The starting design is an antibody Fv that sits against a mostly helical surface of an IS6 family transposase from Enterobacterales. Its structures and binding outcomes are all computed predictions, with no affinity measurements behind them.

Target: MNPFKGRHFQRDIILWAVRWYCKYGISYRELQEMLAERGVNVDHSTIYRWVQRYAPEMEKRLRWVLA

Starting design: VH: QVQLVQSGAEVKKPGASVKVSCKGSGYTIADYPIHWVRQAPGQRLEWIGEIFDGIDVIRYNQKFKGRVTLTVDISASTAYMELSSLRSEDTAVYYCARFNDFSDNFDIWGQGTLVTVSS VL: DVVMTQSPLSLPVTPGEPASISCRSSQSLQDPFGNNLLNWYLQKPGQSPQLLIYGASNRFSGVPDRFSGSGSGTDFTLKISRVEAEDVGVYYCMQDFTDVITFGQGTKVEIK

Structure prediction before any mutation:
Amino acid sequence: MNPFKGRHFQRDIILWAVRWYCKYGISYRELQEMLAERGVNVDHSTIYRWVQRYAPEMEKRLRWVLA
Amino acid sequence: QVQLVQSGAEVKKPGASVKVSCKGSGYTIADYPIHWVRQAPGQRLEWIGEIFDGIDVIRYNQKFKGRVTLTVDISASTAYMELSSLRSEDTAVYYCARFNDFSDNFDIWGQGTLVTVSS
Amino acid sequence: DVVMTQSPLSLPVTPGEPASISCRSSQSLQDPFGNNLLNWYLQKPGQSPQLLIYGASNRFSGVPDRFSGSGSGTDFTLKISRVEAEDVGVYYCMQDFTDVITFGQGTKVEIK
Repeated sequence: MNPFKGRHFQRDIILWAVRWYCKYGISYRELQEMLAERGVNVDHSTIYRWVQRYAPEMEKRLRWVLA
Repeated sequence: QVQLVQSGAEVKKPGASVKVSCKGSGYTIADYPIHWVRQAPGQRLEWIGEIFDGIDVIRYNQKFKGRVTLTVDISASTAYMELSSLRSEDTAVYYCARFNDFSDNFDIWGQGTLVTVSS
Repeated sequence: DVVMTQSPLSLPVTPGEPASISCRSSQSLQDPFGNNLLNWYLQKPGQSPQLLIYGASNRFSGVPDRFSGSGSGTDFTLKISRVEAEDVGVYYCMQDFTDVITFGQGTKVEIK
């Protein structure tokens, strides 16, 4: 299922990528590929920046959507 | 037509508090971080902090520790910056700005709110 | 905090002439992937800042091609190939490489 069908909201994309990184340790390059398969084209360095920027606070309040 | 519209100018005495509003239109305010930046007369721009309400992230410049509070009211599509224990050196134009995490920049700025702190 | 230093601080120009503004950071702004987290903003008289260049060299949508950015690491340059009257204002470099976003002092460009 593509969780980003329709409009691509920055919040949803960032939340998804950071949660996958934090929970499963998926590499930035793999996350880039997974997002590209879902119609979102971002460089893995951008995903790195999202993780650096947001993961410290999100880890304290992490919501798991991948159950 | 995405825009940020801030509340009007304020005149305050030392020791008071000010709460500046920043209303977003044309987009959902919780979907992007809002940063606050100020510019004192003749000085450089200074970063105050950010709030990314949609992912529960709030960060402050330590320089303002304990004096600044950032909030978002989603139903009003409005972000707020409250600065307490005002001093004369807090006299500045305060801006809200939307940060684009895809290209790492501020793409939309509010018009600015002049806060004057004087006896 | 990363200190951002601009040069010159005042830049009077003749319309049609080139202009060049330097920005130096107290530490490298280059991430592990080679991207430089450096932006340029223009604040026209009486207005809020507006984005010109991001990632050191990428023009933001709608920015004329007379504006160009270059540099890496700690040394960055904004160039205006032919200054126009509408280009007057204060130019700021900004870094978001670290936790605390910091700006340069600004370079005031004005017509002489």

HC and LC denote the binder's heavy and light chains, each numbered sequentially rather than by an antibody scheme. In CDR-H1, HC Asp31 forms a salt bridge with target Arg11. In CDR-H2, HC Phe52, Ile55 and Val57 gather around target Tyr54. CDR-H3 reaches target Gln10 and Trp50, while CDR-L1 lies along target His44, Ser45, Tyr48 and Arg49. HC Asp101, HC Asp104 and LC Asp96 all pair with the charge of target Arg53. This design is the first baseline, the running best on which each trial is built and against which it is judged.

Trial 1 changes HC Gly54 to Asp and HC Asn100 to Ser, and predicted binding is far weaker. The original residues only graze target Arg11 and Gln10, respectively. The mutant cannot be placed reliably on the target, so no new contacts explain the loss. Glycine may permit a loop shape that aspartate resists, but either mutation could be responsible. Both are dropped.

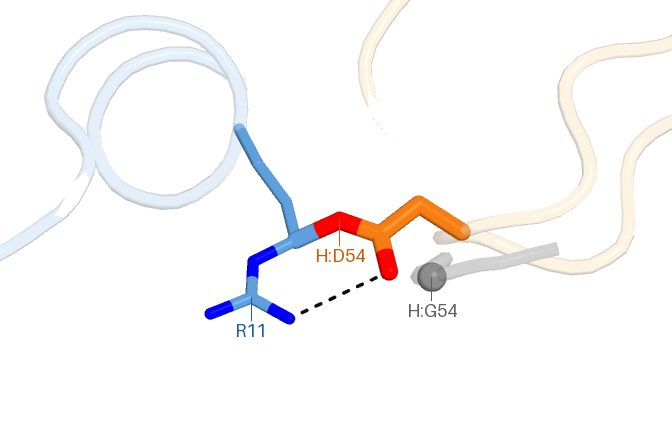
HC Gly54 to Asp beside target Arg11, with the old side chain in gray, the new one in orange and the target in blue. Here and below, any dashes link polar atoms that lie close in one sampled model; the text goes by what most predictions agree on, which may be fewer bonds.

Trial 2 combines HC Ala30 to Ser with LC Asp96 to Asn, leaving predicted binding about the same. The serine hydroxyl forms a hydrogen bond with target Arg11, which alanine hardly reaches, while the neutral asparagine gives up the salt bridge to target Arg53. The effects may cancel, or both may be small. The baseline stands.

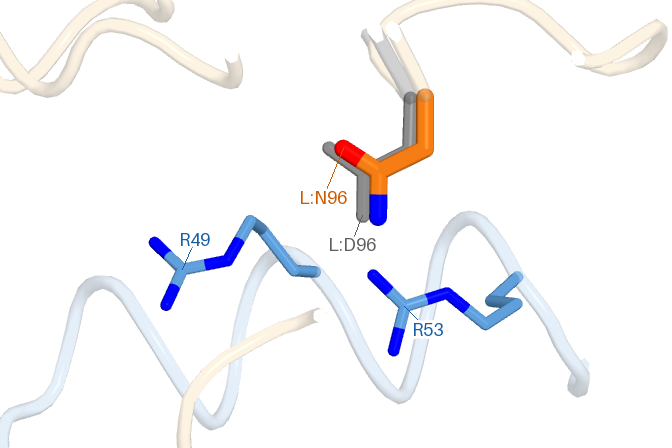
LC Asp96 to Asn, with target Arg49 and Arg53.

In trial 3, HC Asp104 to Phe makes predicted binding stronger. This CDR-H3 position trades its salt bridge with target Arg53 for packing against target Thr46, Arg49 and Trp50. Other acidic residues already serve Arg53, so a ring that covers nonpolar surface is probably worth more than another carboxylate. The gain comes even though HC Arg59 now sits near the like charge of target Arg53. HC Phe104 joins the baseline.

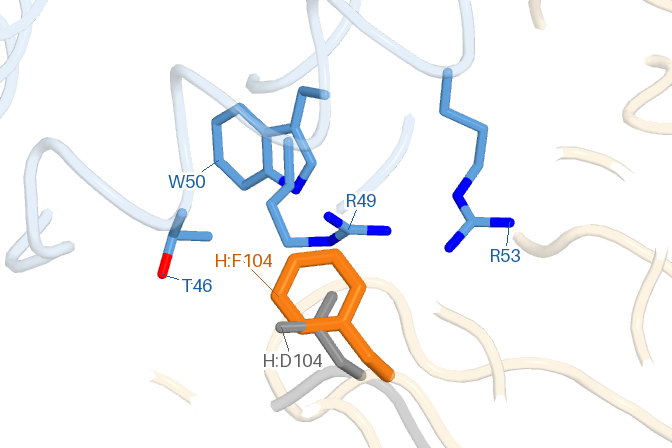
HC Asp104 to Phe among target Thr46, Arg49, Trp50 and Arg53.

Trial 4 changes HC Asp101 to Asn and LC Leu37 to Phe, and the result is stronger predicted binding. HC Asn101 loses the salt bridge to target Arg53 and a hydrogen bond to Gln10. It keeps the backbone hydrogen bonds to target Gln10 and Trp50 and the contacts with Ile14 and Tyr54, and now also packs against Trp50. LC Phe37 rests on target Arg49, as the leucine does.

Elsewhere, HC Glu50 gains a hydrogen bond to target Tyr54, and LC Asp96 adds a salt bridge to target Arg49 and a backbone hydrogen bond to Arg53. HC Asp56 loses its backbone bond to target Arg61. A neutral amide may be easier to bury among these nonpolar side chains than a charge, though neither mutation is tested alone. Both are carried forward.

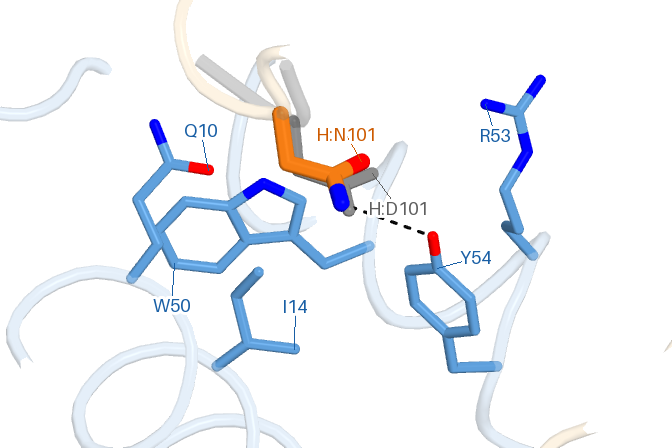
HC Asp101 to Asn, with target Gln10, Ile14, Trp50, Arg53 and Tyr54.

With HC Ala30 to Gln and LC Phe97 to Gln in trial 5, predicted binding is essentially unchanged. HC Gln30 stays at the fringe of target Arg11. LC Gln97 preserves the backbone hydrogen bond to target Arg49 and adds another through its side chain, which may do little more than replace a bond to water. Neither mutation is kept.

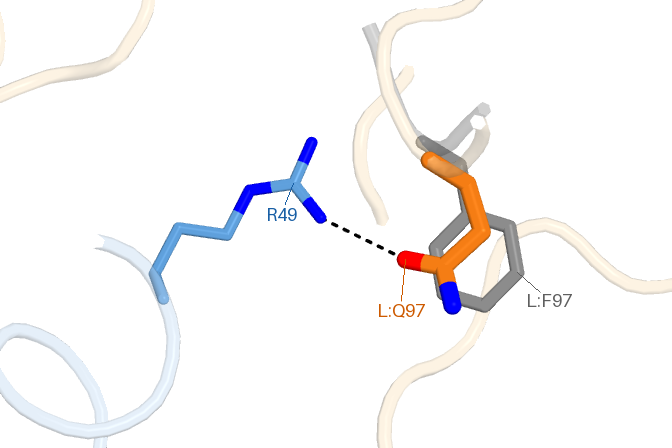
LC Phe97 to Gln next to target Arg49.

Trial 6, HC Phe52 to Met, weakens predicted binding. The phenylalanine ring spans target Arg11, Ile14 and Tyr54, whereas methionine retains Arg11 and Tyr54 but loses Ile14. A broad, rigid ring seems to fill this site better than a narrow, flexible chain. The backbone bond from HC Asp56 to target Arg61 returns without making up the difference, and HC Phe52 stays.

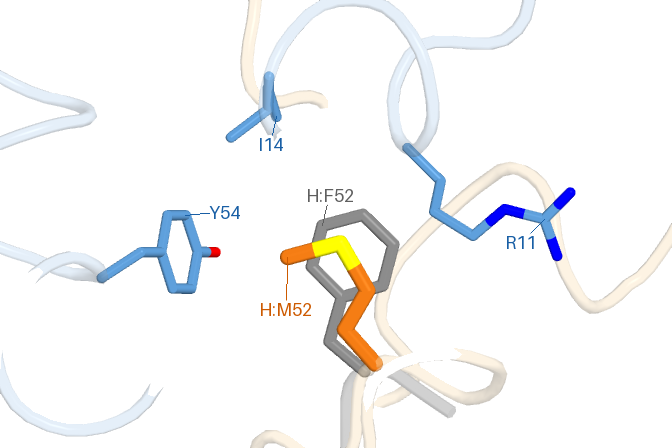
HC Phe52 to Met, with target Arg11, Ile14 and Tyr54.

Trial 7 mutates HC Asp31 to Arg, and predicted binding is weaker. The arginine lies against target Phe9 and Arg11 and keeps the bond between its own backbone and that of Arg11, but the salt bridge is gone. Reversing the charge beside a target arginine is the likely cost, and a regained hydrogen bond from HC Asn101 to target Gln10 does not offset it. The aspartate is retained.

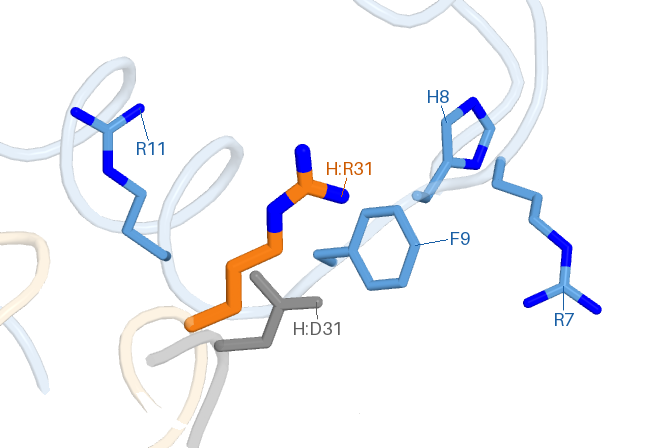
HC Asp31 to Arg near target Arg7, His8, Phe9 and Arg11.

Trial 8 pairs HC Gly54 to Arg with HC Ile55 to Leu and gives weaker predicted binding. HC Leu55 keeps the packing against target Leu15 and Tyr54 and extends it to Met58. HC Arg54 presses against target Arg11, bringing positive charges together. Repulsion or the loss of glycine's flexibility could explain the result, although the leucine cannot be cleared. The baseline keeps neither.

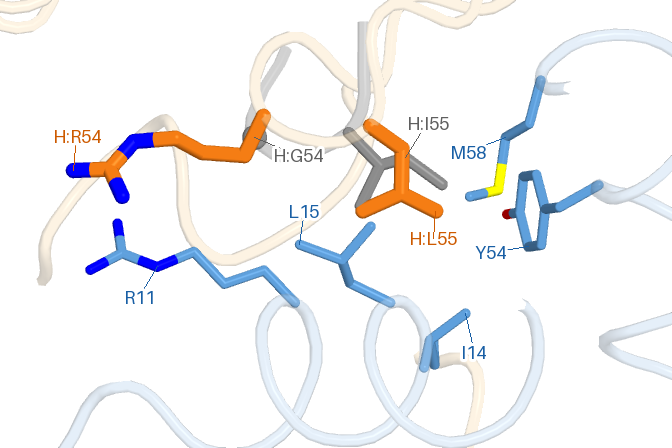
HC Gly54 to Arg and HC Ile55 to Leu, with target Arg11, Ile14, Leu15, Tyr54 and Met58.

In trial 9, HC Phe99 to Asn and HC Asn101 to Ser together weaken predicted binding. HC position 99 only skims target Gln10 and Arg53 before and after. HC Ser101 keeps the backbone hydrogen bonds but loses the packing against target Ile14, Trp50 and Tyr54, along with the hydrogen bond to Tyr54. Serine appears too short for the site, though both mutations may contribute. They are set aside.

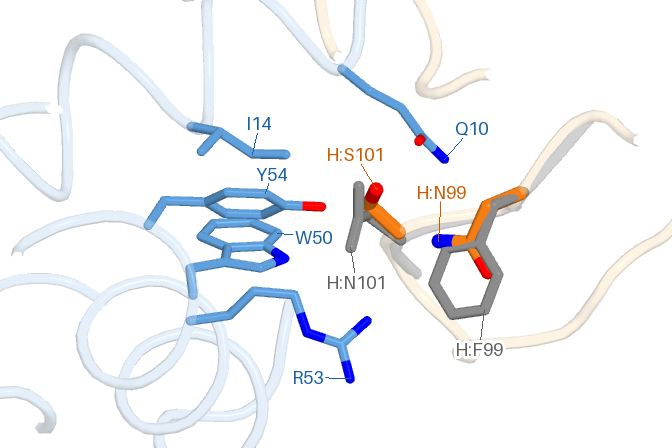
HC Phe99 to Asn and HC Asn101 to Ser, with target Gln10, Ile14, Trp50, Arg53 and Tyr54.

Trial 10 changes HC Glu50 to Arg and HC Asn100 to Thr, and predicted binding comes out weaker. HC Arg50 abandons the hydrogen bond and packing with target Tyr54 and settles against the like charge of Arg53. HC Thr100 loses the hydrogen bond that asparagine makes to target Gln10 in this baseline, and the backbone bond between HC Asp31 and target Arg11 also disappears. Either mutation is a plausible cause, and neither is adopted.

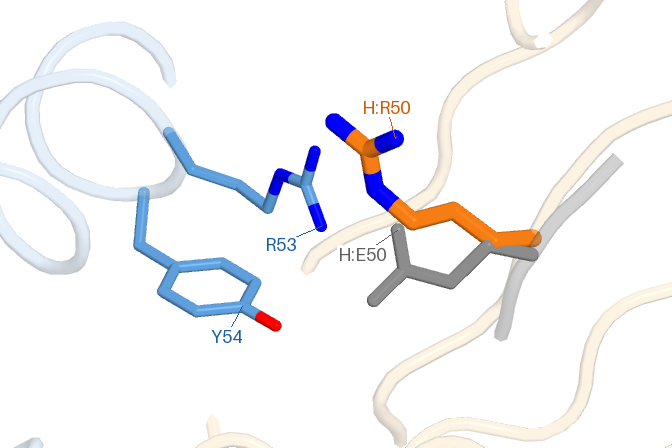
HC Glu50 to Arg beside target Arg53 and Tyr54.

Trial 11 makes the single mutation HC Asn101 to Gly, with weaker predicted binding. The backbone hydrogen bonds to target Gln10 and Trp50 survive, but the side-chain contacts with Ile14, Trp50 and Tyr54 vanish. LC Asp96 also loses its salt bridge to target Arg49. This isolates what trial 9 suggests: the asparagine side chain appears to supply something its backbone cannot. It remains in place.

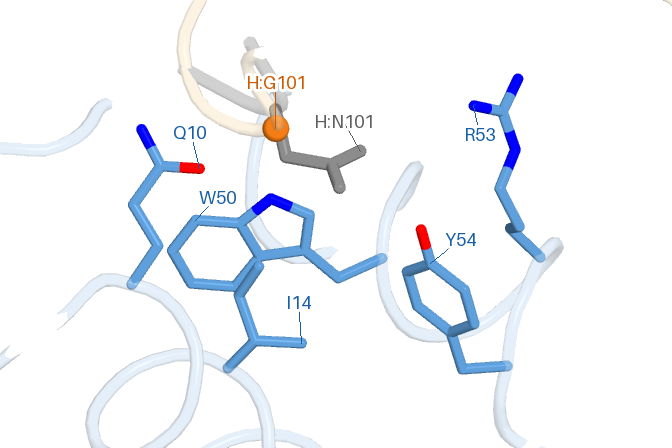
HC Asn101 to Gly among target Gln10, Ile14, Trp50, Arg53 and Tyr54.

Trial 12 combines HC Asn100 to Asp with LC Phe33 to Tyr, and predicted binding is stronger. HC Asp100 still hydrogen bonds to target Gln10, and LC Tyr33 still covers target His44, Ser45 and Tyr48. HC Asp56 recovers its backbone bond to target Arg61, while HC Asp31 loses its own to target Arg11. These contacts do not clearly explain the gain. Added negative charge may suit this arginine-rich surface, or the tyrosine hydroxyl may suit its polar surroundings. Both mutations enter the baseline.

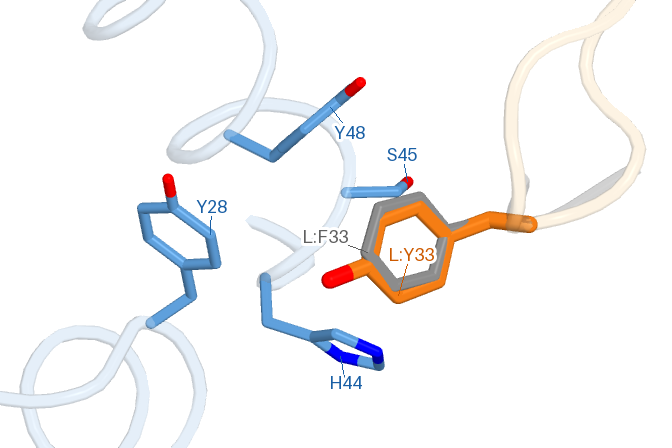
LC Phe33 to Tyr, with target Tyr28, His44, Ser45 and Tyr48.

In trial 13, HC Arg59 to Glu and HC Asp100 to Ile leave predicted binding far weaker. HC Arg59 packs against target Arg53 despite their shared charge. Glutamate loses that packing and meets another like charge, target Glu57. HC Ile100 gives up the hydrogen bond to target Gln10 and finds no lasting contact. Packing also lapses between HC Glu50 and target Tyr54 and between HC Asn101 and target Trp50, suggesting that the disturbance spreads. Both mutations are discarded.

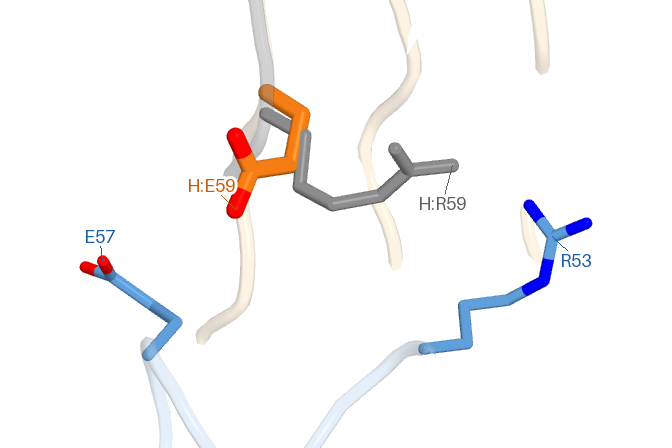
HC Arg59 to Glu, with target Arg53 and Glu57.

Trial 14 introduces HC Asp53 to Ala and LC Phe97 to Asp, and predicted binding holds about level. HC position 53 has no consistent target contact in either form. LC Asp97 keeps the backbone bond to target Arg49 and adds a salt bridge to it. That arginine already pairs with LC Asp96, so another acid may have little to offer. The baseline is unchanged.

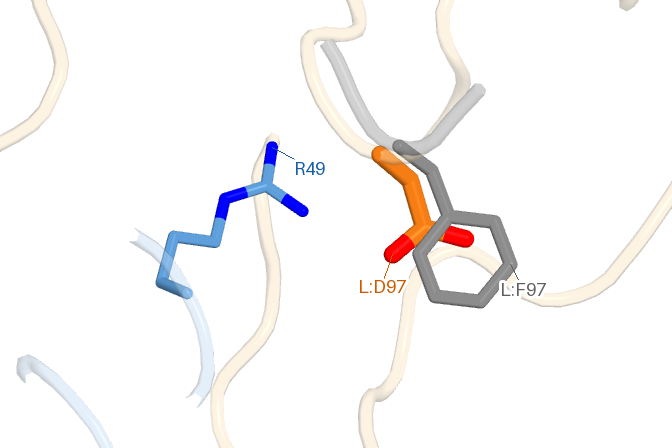
LC Phe97 to Asp beside target Arg49.

Trial 15 tests HC Phe99 to Asn alone, and predicted binding weakens. In this baseline the ring packs against target Arg53, whereas asparagine only brushes Arg53 and Gln10. HC Asn101 also loses its packing against target Trp50. The phenylalanine may therefore both cover the arginine and support the shape of CDR-H3, and it is kept.

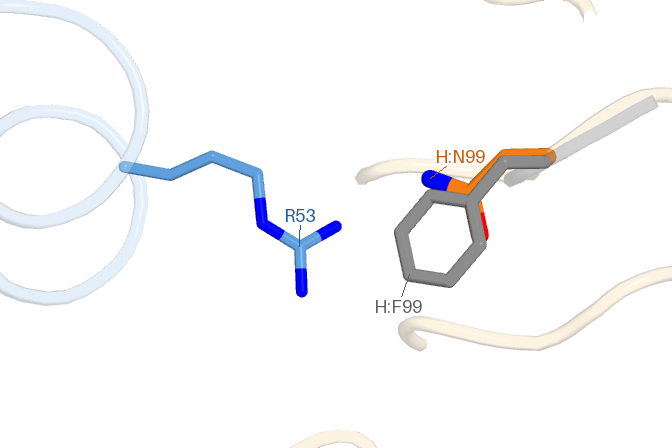
HC Phe99 to Asn next to target Arg53.

Trial 16, HC Ala30 to Ser with HC Ile58 to Val, makes no clear difference to predicted binding. Serine again hydrogen bonds to target Arg11, and valine withdraws from a marginal contact with target Glu57. As in trial 2, the added bond brings no evident benefit, perhaps because water competes for it. Neither mutation is carried forward.

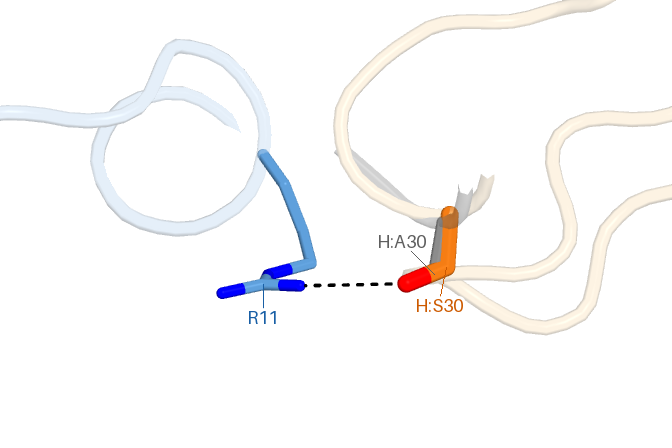
HC Ala30 to Ser beside target Arg11.

Trial 17 changes HC Thr28 to Ile and HC Ala30 to Ser, and predicted binding stays much the same. Isoleucine reaches target Phe9, where threonine makes no stable contact. The serine bonds to target Arg11, and HC Asp31 regains its backbone bond to that residue. Extra contacts along this edge of CDR-H1 seem to count for little, and the baseline stands.

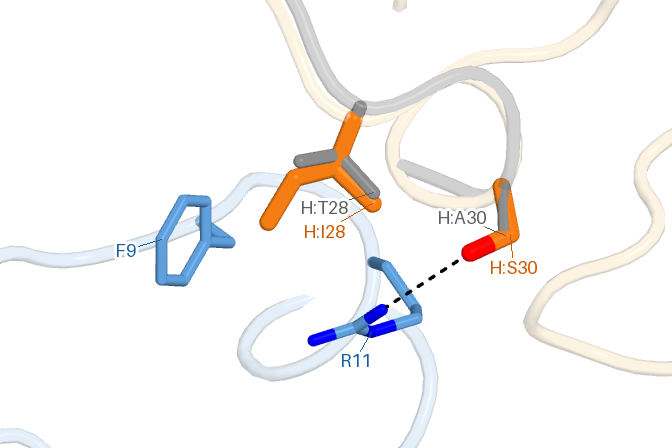
HC Thr28 to Ile and HC Ala30 to Ser, with target Phe9 and Arg11.

Trial 18 pairs HC Arg59 to Glu with HC Phe102 to His, and predicted binding is weaker. The smaller, more polar histidine keeps contact with target Gln10 but loses Trp50. HC Glu59 again leaves target Arg53 and lies near Glu57, while HC Glu50 loses both its hydrogen bond and its packing with target Tyr54. The resemblance to trial 13 casts suspicion on the glutamate, but it is never tested alone. Neither mutation is kept.

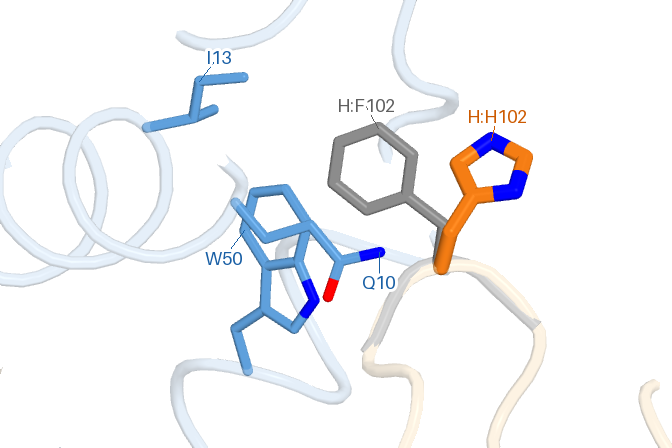
HC Phe102 to His, with target Gln10, Ile13 and Trp50.

The best design overall is the baseline set in trial 12. It carries HC Asn100 to Asp, HC Asp101 to Asn, HC Asp104 to Phe, LC Phe33 to Tyr and LC Leu37 to Phe. Its predicted binding is far stronger than that of the starting design, and its interface is modelled with moderate confidence.

Final design: VH: QVQLVQSGAEVKKPGASVKVSCKGSGYTIADYPIHWVRQAPGQRLEWIGEIFDGIDVIRYNQKFKGRVTLTVDISASTAYMELSSLRSEDTAVYYCARFDNFSFNFDIWGQGTLVTVSS VL: DVVMTQSPLSLPVTPGEPASISCRSSQSLQDPYGNNFLNWYLQKPGQSPQLLIYGASNRFSGVPDRFSGSGSGTDFTLKISRVEAEDVGVYYCMQDFTDVITFGQGTKVEIK

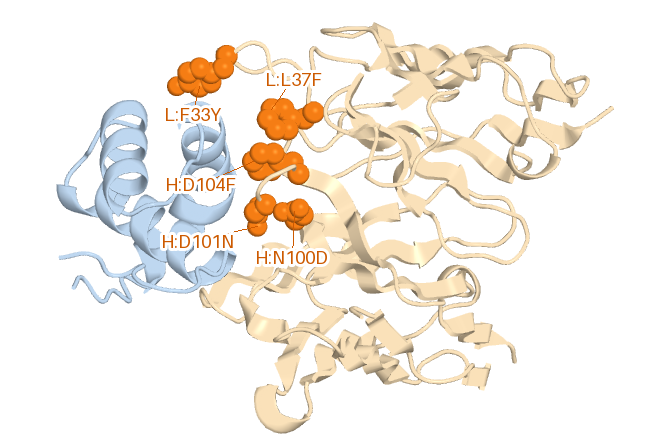
The whole final complex, with the target in pale blue, the binder in pale orange and the side chains that differ from the start as orange spheres.

Against this target, the predictions favor aromatic packing around a neutral polar residue at HC 101. Single mutations support phenylalanine at HC 104 against target Thr46, Arg49 and Trp50, at HC 52 against target Arg11, Ile14 and Tyr54, and at HC 99 against target Arg53. Of the residues tried at HC 101, asparagine fares best, reaching target Ile14 and Trp50 while hydrogen bonding to Tyr54. Paired mutations give less direct support for HC Phe102, LC Tyr33 and LC Phe37.

The predictions favor acidic residues in particular places: HC Asp31 opposite target Arg11 and, less certainly, HC Glu50 at target Tyr54 and HC Asp100 at target Gln10. A salt bridge is no guarantee of benefit, since the best design gives up those from HC 101 and 104 to target Arg53, while LC Asp96 pairs with both target Arg49 and Arg53. Added contacts at HC 28, HC 30 and LC 97 bring no clear predicted gain.

The changes to avoid, on these predictions, are shrinking HC Asn101, removing the central rings, and introducing arginine near target Arg11 or Arg53. Replacing HC Gly54 or putting glutamate at HC 59, near target Glu57, also looks risky, although each is seen only alongside another mutation.